# A nanobody against a Nitrobacteraceae 2Fe-2S ferredoxin

A phenylalanine on a short helix was the only aromatic residue in the site studied here, on a 2Fe-2S ferredoxin from Nitrobacteraceae. Methionines and acidic residues shared its helix, and a cysteine-rich loop lay nearby. All structures and binding effects described here were computational predictions, with no experimental measurement behind them.

Target sequence: MAKINFTDHAGTTRTVDAETGSTVMEAAIRNAIPGIEAECGGACACATCHVYVDEAWRAKVGDPTPMEEDMLDFGYDVRPNSRLSCQIKVTDELDGLVVSTPERQA

Starting nanobody: QVQLQESGGGLVQAGGSLRLSCAASAADFSNYTMGWYRQAPGKERAAAAAAYRNGGTVAADSVKGRFTISRDNAKNTVYLQMNSLKPEDTAVYYCAAFRLSRPLTVYWGQGTQVTVSS

Numbering runs sequentially along each chain, without an antibody scheme. At the start, the binder's framework held the target's helix: Tyr37 hydrogen-bonded to the backbone of target Asp70, and Arg45 formed a salt bridge with its side chain. Binder Tyr37, Ala47, Ala50 and Val58 surrounded target Phe74, while CDR3 reached target Met67, Met71 and Gln87.

Every swap was made in the binder, and each variant was compared with its parent, the best design up to that point.

## T33D and L104M

Together, T33D in CDR1 and L104M in CDR3 were predicted to be helpful. Asp33 kept threonine's contact with target Met71 and added Ala45. The longer, flexible Met104 reached target Cys46 while retaining Met67, Met71 and a backbone hydrogen bond to Gln87. Binder Arg53 and Asn54 also gained hydrogen bonds to the target's backbone, at Ala43 and Glu39 respectively. Neither swap could be credited alone, and both passed into the new parent.

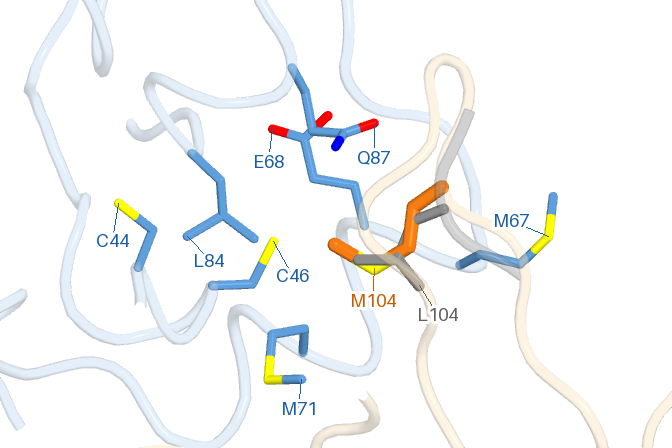
L104M near target Cys46, Met67, Met71 and Gln87, with the old side chain gray, the new one orange and target residues blue. Here and below, any dashes link polar atoms that lie close in one sampled model; the text follows the consensus of the predictions, so the two can differ.

## D33N, Y52P and P103A

The prediction for D33N, Y52P in CDR2 and P103A in CDR3 was strongly harmful. No reliable complex emerged. In the parent, Tyr52 had lain against target Ala45 and Ala47, whereas Pro103 only grazed the target. Moving prolines into and out of loops may have changed their shapes.

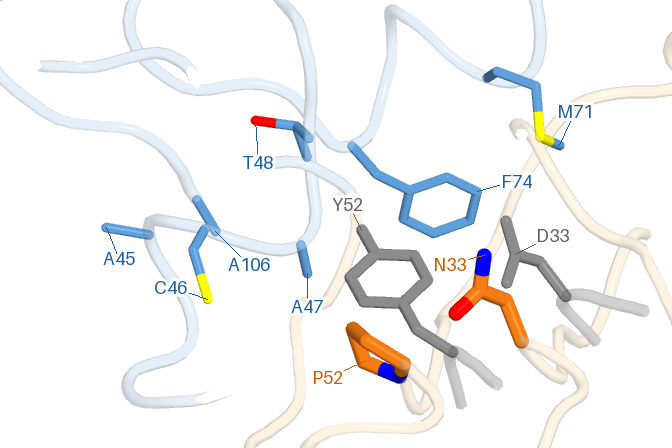
Y52P and D33N beside target Ala45, Ala47 and Met71.

## V58I and F98Y

V58I in CDR2 with F98Y in CDR3 was predicted to be very harmful, and the binder could not be placed with confidence. Val58 had touched target Phe74, and Phe98 had covered Asp70 and Met71. An extra carbon and a hydroxyl are small additions, so one of these places may have had little room to spare.

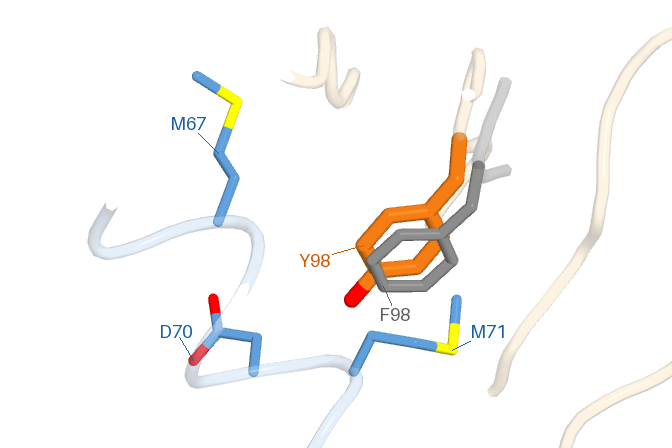
F98Y with target Met67, Asp70 and Met71.

## Y52R, R53F and V58I

These CDR2 swaps, Y52R, R53F and V58I, were together expected to do great harm. Arg52 traded target Ala47 for Thr48 and hydrogen-bonded to the backbone of target Ala106, which Ile58 also reached. Phe53 rested on target Ala43 and Ala45, but arginine's hydrogen bonds to the backbone of Ala43 and Cys44 were gone. The new contacts evidently did not compensate.

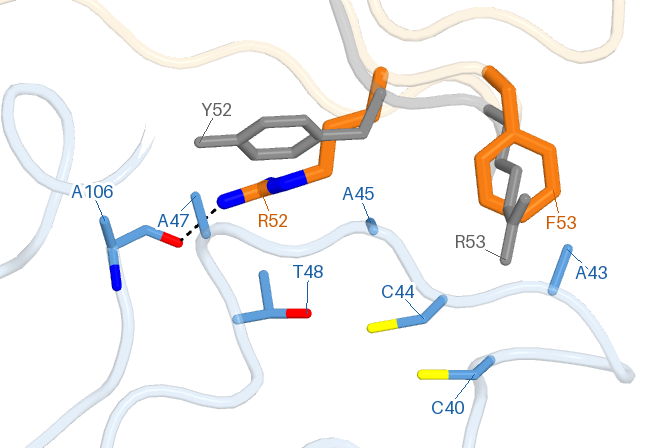
Y52R and R53F among target Ala43, Cys44, Ala45, Thr48 and Ala106.

## D33Y, R53L and V106P

Combining D33Y and R53L with V106P in CDR3 was predicted to be severely harmful. The pose became uncertain. Tyrosine brought bulk to a position between target Ala45 and Met71, leucine lacked arginine's hydrogen-bond donors, and proline constrained the backbone where valine had met target Met67. Any of these might have contributed.

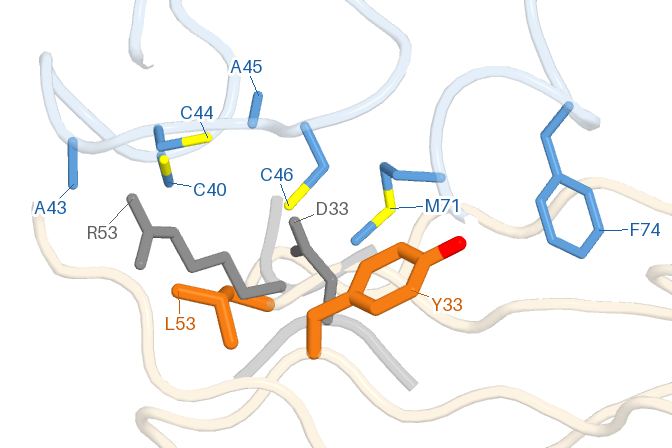
D33Y and R53L near target Ala43, Cys44, Ala45 and Met71.

## R53I, F98Y and V106F

Great harm was also predicted for R53I, F98Y and V106F, with no dependable binding mode. Position 53 again lost its polar side chain, and both CDR3 swaps enlarged residues facing the target's helix, possibly crowding Met67 and Met71.

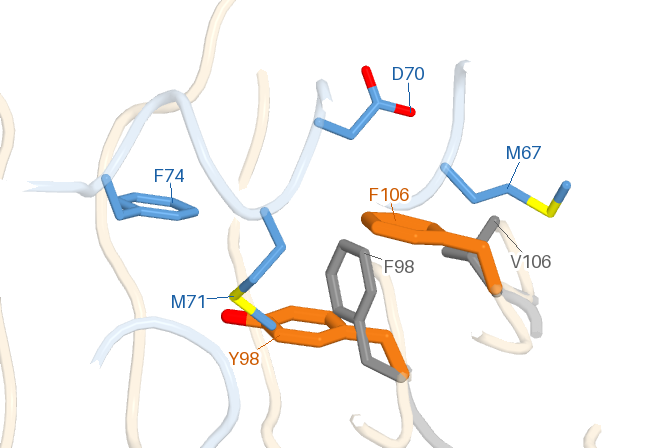
V106F and F98Y laid onto the parent's pose, beside target Met67, Asp70 and Met71.

## N31H, R102Y and V106A

N31H in CDR1, with R102Y and V106A in CDR3, was predicted to be helpful. Position 31 had no steady contact before or after, and Ala106 still touched target Met67. Tyr102 met the same target residues as arginine, Thr23, Gln87 and Lys89, but offered a flat ring and no positive charge beside the lysine. That was a plausible benefit, though not an isolated one. Binder Asn54 lost its hydrogen bond to target Glu39. This variant became the parent.

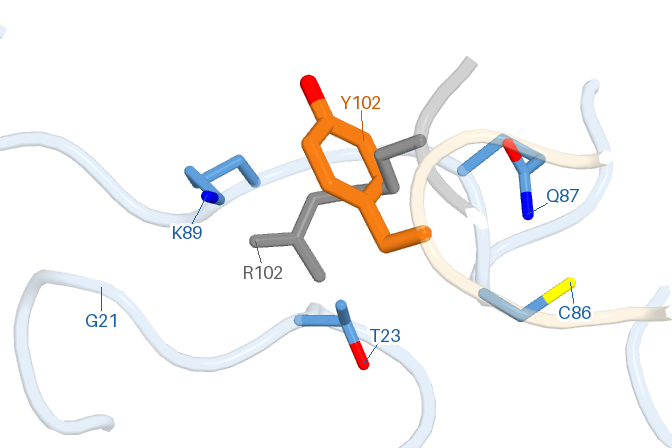
R102Y against target Thr23, Gln87 and Lys89.

## A50F and F98L

The pairing of A50F in CDR2 and F98L was modelled as highly harmful. Phe50 extended beyond target Phe74 to Asp70 and Met71, while Leu98 retained only Met71. Binder Arg45 lost its salt bridge, and Tyr37 left target Phe74 and shifted its hydrogen bond from the backbone of Asp70 to the side chain. Relocating the aromatic ring seemed to disturb the framework's grip.

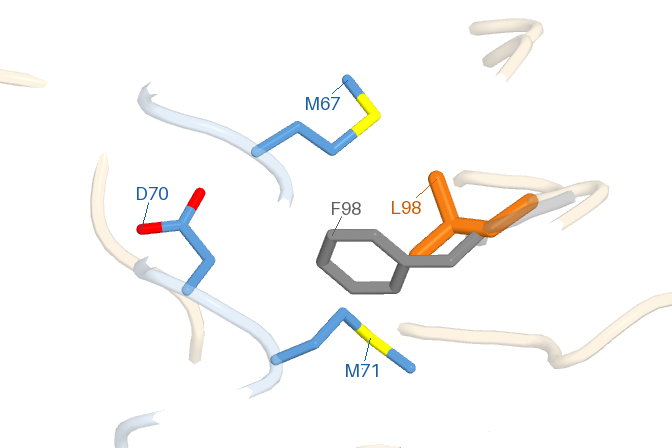
F98L alongside target Met67, Asp70 and Met71.

## N54H, L100N and S101D

N54H in CDR2, plus L100N and S101D in CDR3, was predicted to be harmful. His54 merely brushed target Cys40 and Cys44. Asn100 exchanged leucine's contact with target Ala45 for Cys46 and a backbone hydrogen bond to Gln87, and Asp101 kept serine's backbone bond. A polar residue at 100 may have suited the largely nonpolar loop less well.

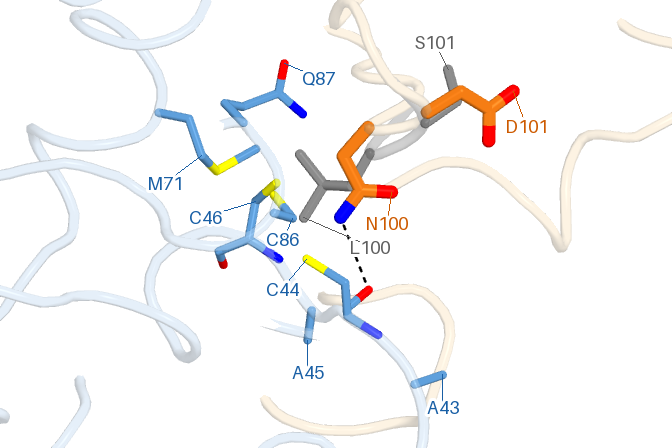
L100N and S101D near target Ala45, Cys46 and Gln87.

## R53G, Y102H and A106V

For R53G, Y102H and A106V, the expected effect was very harmful. Arg53 had only skimmed the target in this parent, and glycine did likewise. Val106 kept target Met67, but the smaller His102 lost Thr23 and Lys89. Binder Asp33 and Asn54 gained hydrogen bonds to the target's backbone, apparently without offsetting the losses.

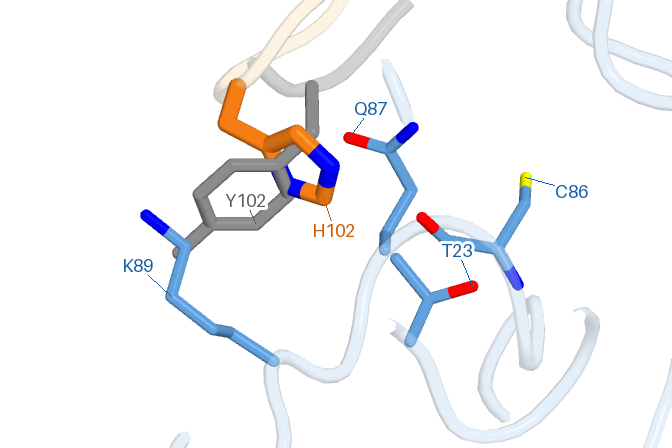
Y102H with target Thr23, Gln87 and Lys89.

## D33V, V58H and P103D

D33V, V58H and P103D made a combination predicted to be seriously harmful, leaving no trustworthy pose. It removed a carboxylate beside target Ala45, put a polar ring at the position facing Phe74 and freed the CDR3 backbone. Their separate effects remained unknown.

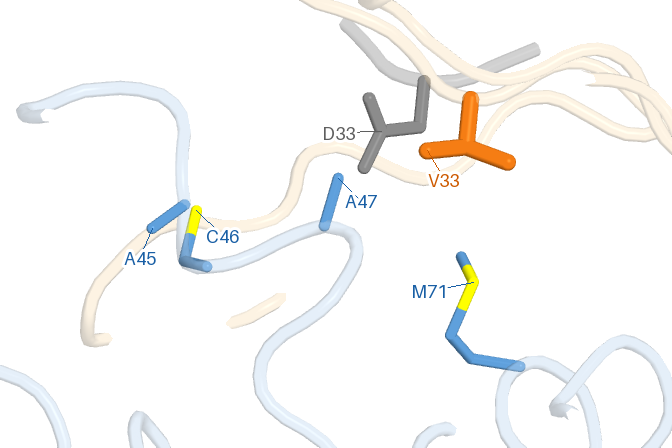
D33V near target Ala45, Cys46 and Met71.

## D33S, Y52R and F98Y

The computed effect of D33S, Y52R and F98Y was strongly harmful. Ser33 left target Ala45 and only grazed Met71, while Arg52 abandoned Ala45 and Ala47 for Thr48. Tyr98 touched target Met67 in place of Asp70. The binder thus seemed to loosen its hold on both loop and helix.

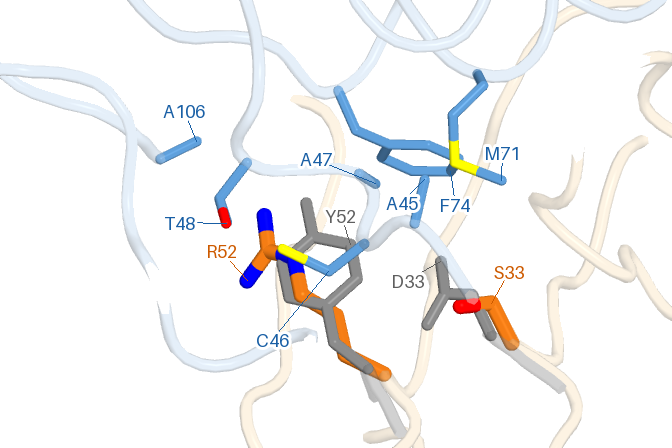
Y52R and D33S beside target Ala45, Ala47, Thr48 and Met71.

## R53L, Y102K and P103H

Taken together, R53L, Y102K and P103H were predicted to be very harmful. No convincing complex was obtained. Positions 53 and 103 had made only faint contact, but lysine at 102 replaced a well-seated ring and could have been repelled by target Lys89.

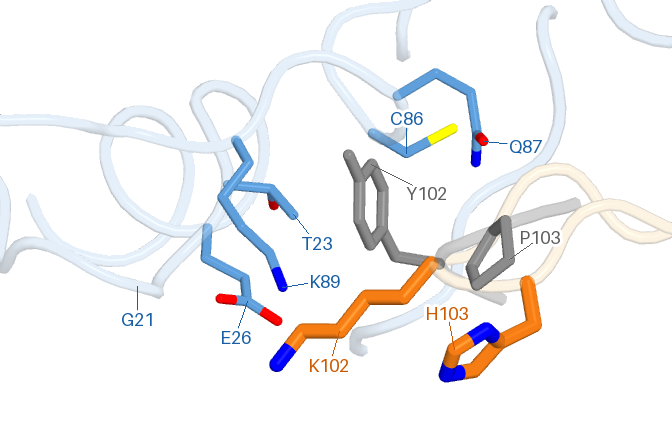
Y102K and P103H laid onto the parent's pose, near target Thr23, Gln87 and Lys89.

## G35M and Y102Q

G35M in CDR1 with Y102Q was expected to cause substantial harm. Met35 lay against target Met71 and Phe74, where glycine had hardly touched the latter. However, Gln102 retained only target Gln87, and binder Met104 lost its backbone hydrogen bond to that residue. Filling space by the helix may have displaced CDR3.

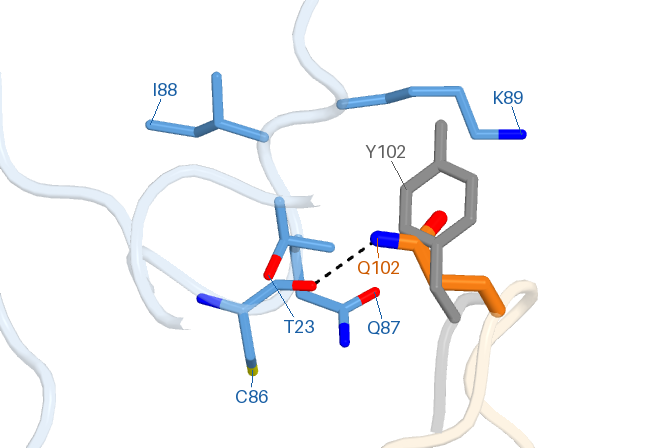
Y102Q beside target Thr23, Gln87 and Lys89.

## D33F, F98I and A106L

The set D33F, F98I and A106L was predicted to be markedly harmful. Phe33 turned from target Ala45 to Met71 and Phe74, and Leu106 stayed on Met67. Both Ile98 and the binder's framework Trp108 lost contact with target Asp70, suggesting that these hydrophobic replacements fitted the helix poorly.

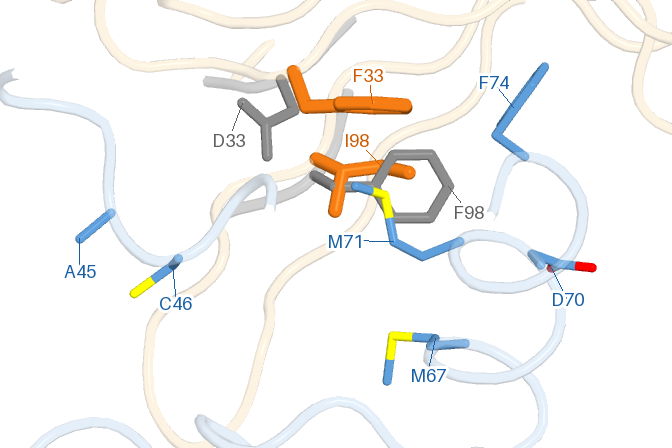
D33F and F98I among target Ala45, Asp70, Met71 and Phe74.

## D33T, Y52S and S101D

D33T, Y52S and S101D were predicted to be harmless, with no clear gain, so the parent was kept. Thr33 moved from target Ala45 to Cys46 and Met71, and Ser52 held Ala45 but released Ala47. Asp101 preserved the backbone bond to target Gln87, and binder Leu100 gained one. In this company, a ring at 52 appeared dispensable.

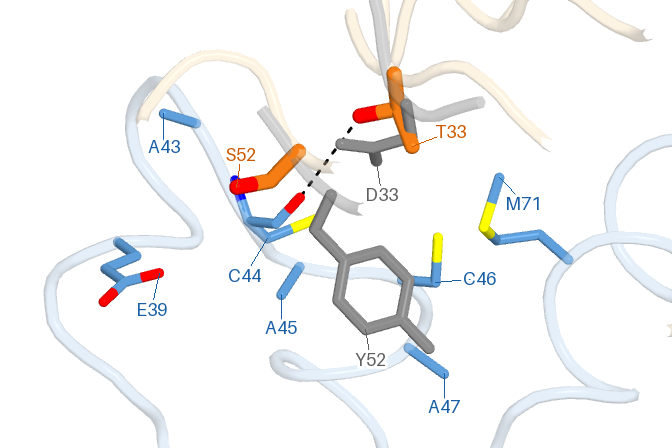
Y52S and D33T near target Ala45, Cys46, Ala47 and Met71.

## Y102S and M104L

A large harmful effect was predicted for Y102S with M104L. Ser102 scarcely reached target Gln87 and lost Thr23 and Lys89. Leu104 kept target Met67 and the backbone bond to Gln87, but otherwise packed on Glu68 and Met71 instead of Gln87. Loss of the tyrosine again offered a likely explanation, although the reversion could also have mattered.

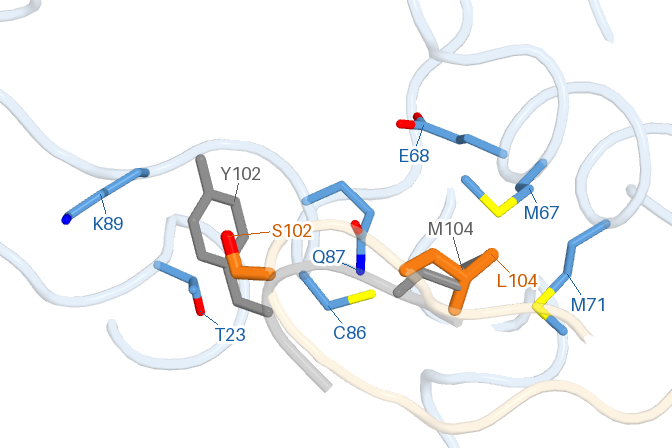
M104L and Y102S with target Thr23, Met67, Met71, Gln87 and Lys89.

## R53S, R99L and S101T

R53S, joined by R99L and S101T in CDR3, was predicted to be helpful. Ser53 and Leu99 only brushed target Ala43, and Thr101 kept the backbone bond to Gln87. Binder Leu100 gained target Met71, and Met104 gained Glu68. Shedding loosely engaged arginines may have let the loops settle, but the contacts did not establish a cause. All three swaps were carried forward.

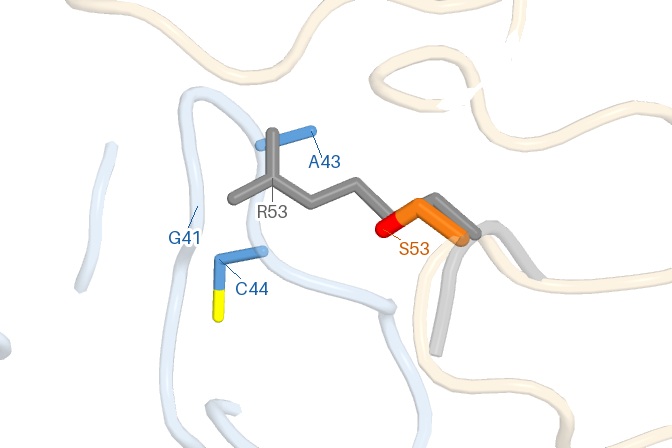
R53S beside target Gly41, Ala43 and Cys44.

## Y52W and F98L

Y52W with F98L was predicted to be highly harmful. The larger Trp52 left target Ala45 and Ala47 for Met71 and Phe74, while Leu98 again lost Asp70. More aromatic surface near the helix apparently could not replace the original arrangement.

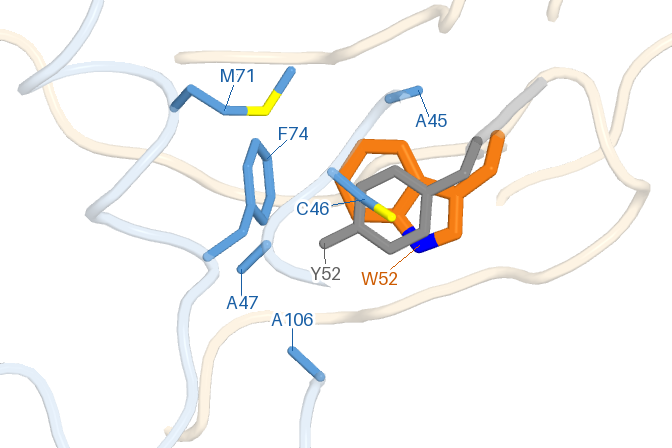
Y52W near target Ala45, Ala47, Met71 and Phe74.

## What the target wanted

The best design was the parent that emerged from R53S, R99L and S101T, and it also carried N31H, T33D, R102Y, L104M and V106A. It was predicted to bind far better than the starting nanobody, with a confidently modelled interface.

Final nanobody: QVQLQESGGGLVQAGGSLRLSCAASAADFSHYDMGWYRQAPGKERAAAAAAYSNGGTVAADSVKGRFTISRDNAKNTVYLQMNSLKPEDTAVYYCAAFLLTYPMTAYWGQGTQVTVSS

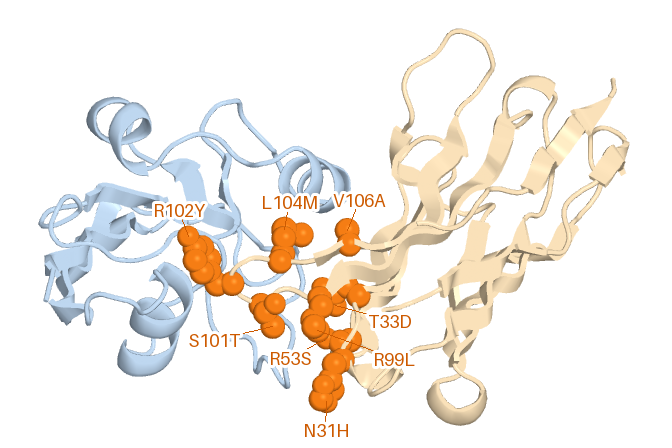
The final complex, with the target pale blue, the binder pale orange and side chains that differ from the start as orange spheres.

Along the target's helix, the predictions favored binder Tyr37, Arg45 and Trp108 at Asp70, and the compact Ala47, Ala50 and Val58 around Phe74. They favored phenylalanine at binder position 98, over target Asp70 and Met71; every variant replacing it fared far worse, though always with other swaps.

In the rest of CDR3, they favored nonpolar Leu100 and Met104 against the target's cysteine loop and methionines, a small residue at 106, and Tyr102 across target Thr23, Gln87 and Lys89. The hydrogen bonds from binder positions 101 and 104 to target Gln87 used the binder's backbone and survived several side-chain changes. Facing the cysteine loop, aspartate or threonine was accommodated at binder position 33, tyrosine or serine at 52, and arginine or serine at 53.

The predictions argued against added bulk at binder positions 33, 35, 50 and 58, arginine or tryptophan at 52, hydrophobic residues at 53, and replacing Tyr102 or Pro103. Because swaps always came in groups, these preferences remained inferences. New contacts often accompanied poorer designs, so the predictions favored preserving the hold on helix, cysteine loop and Gln87 together.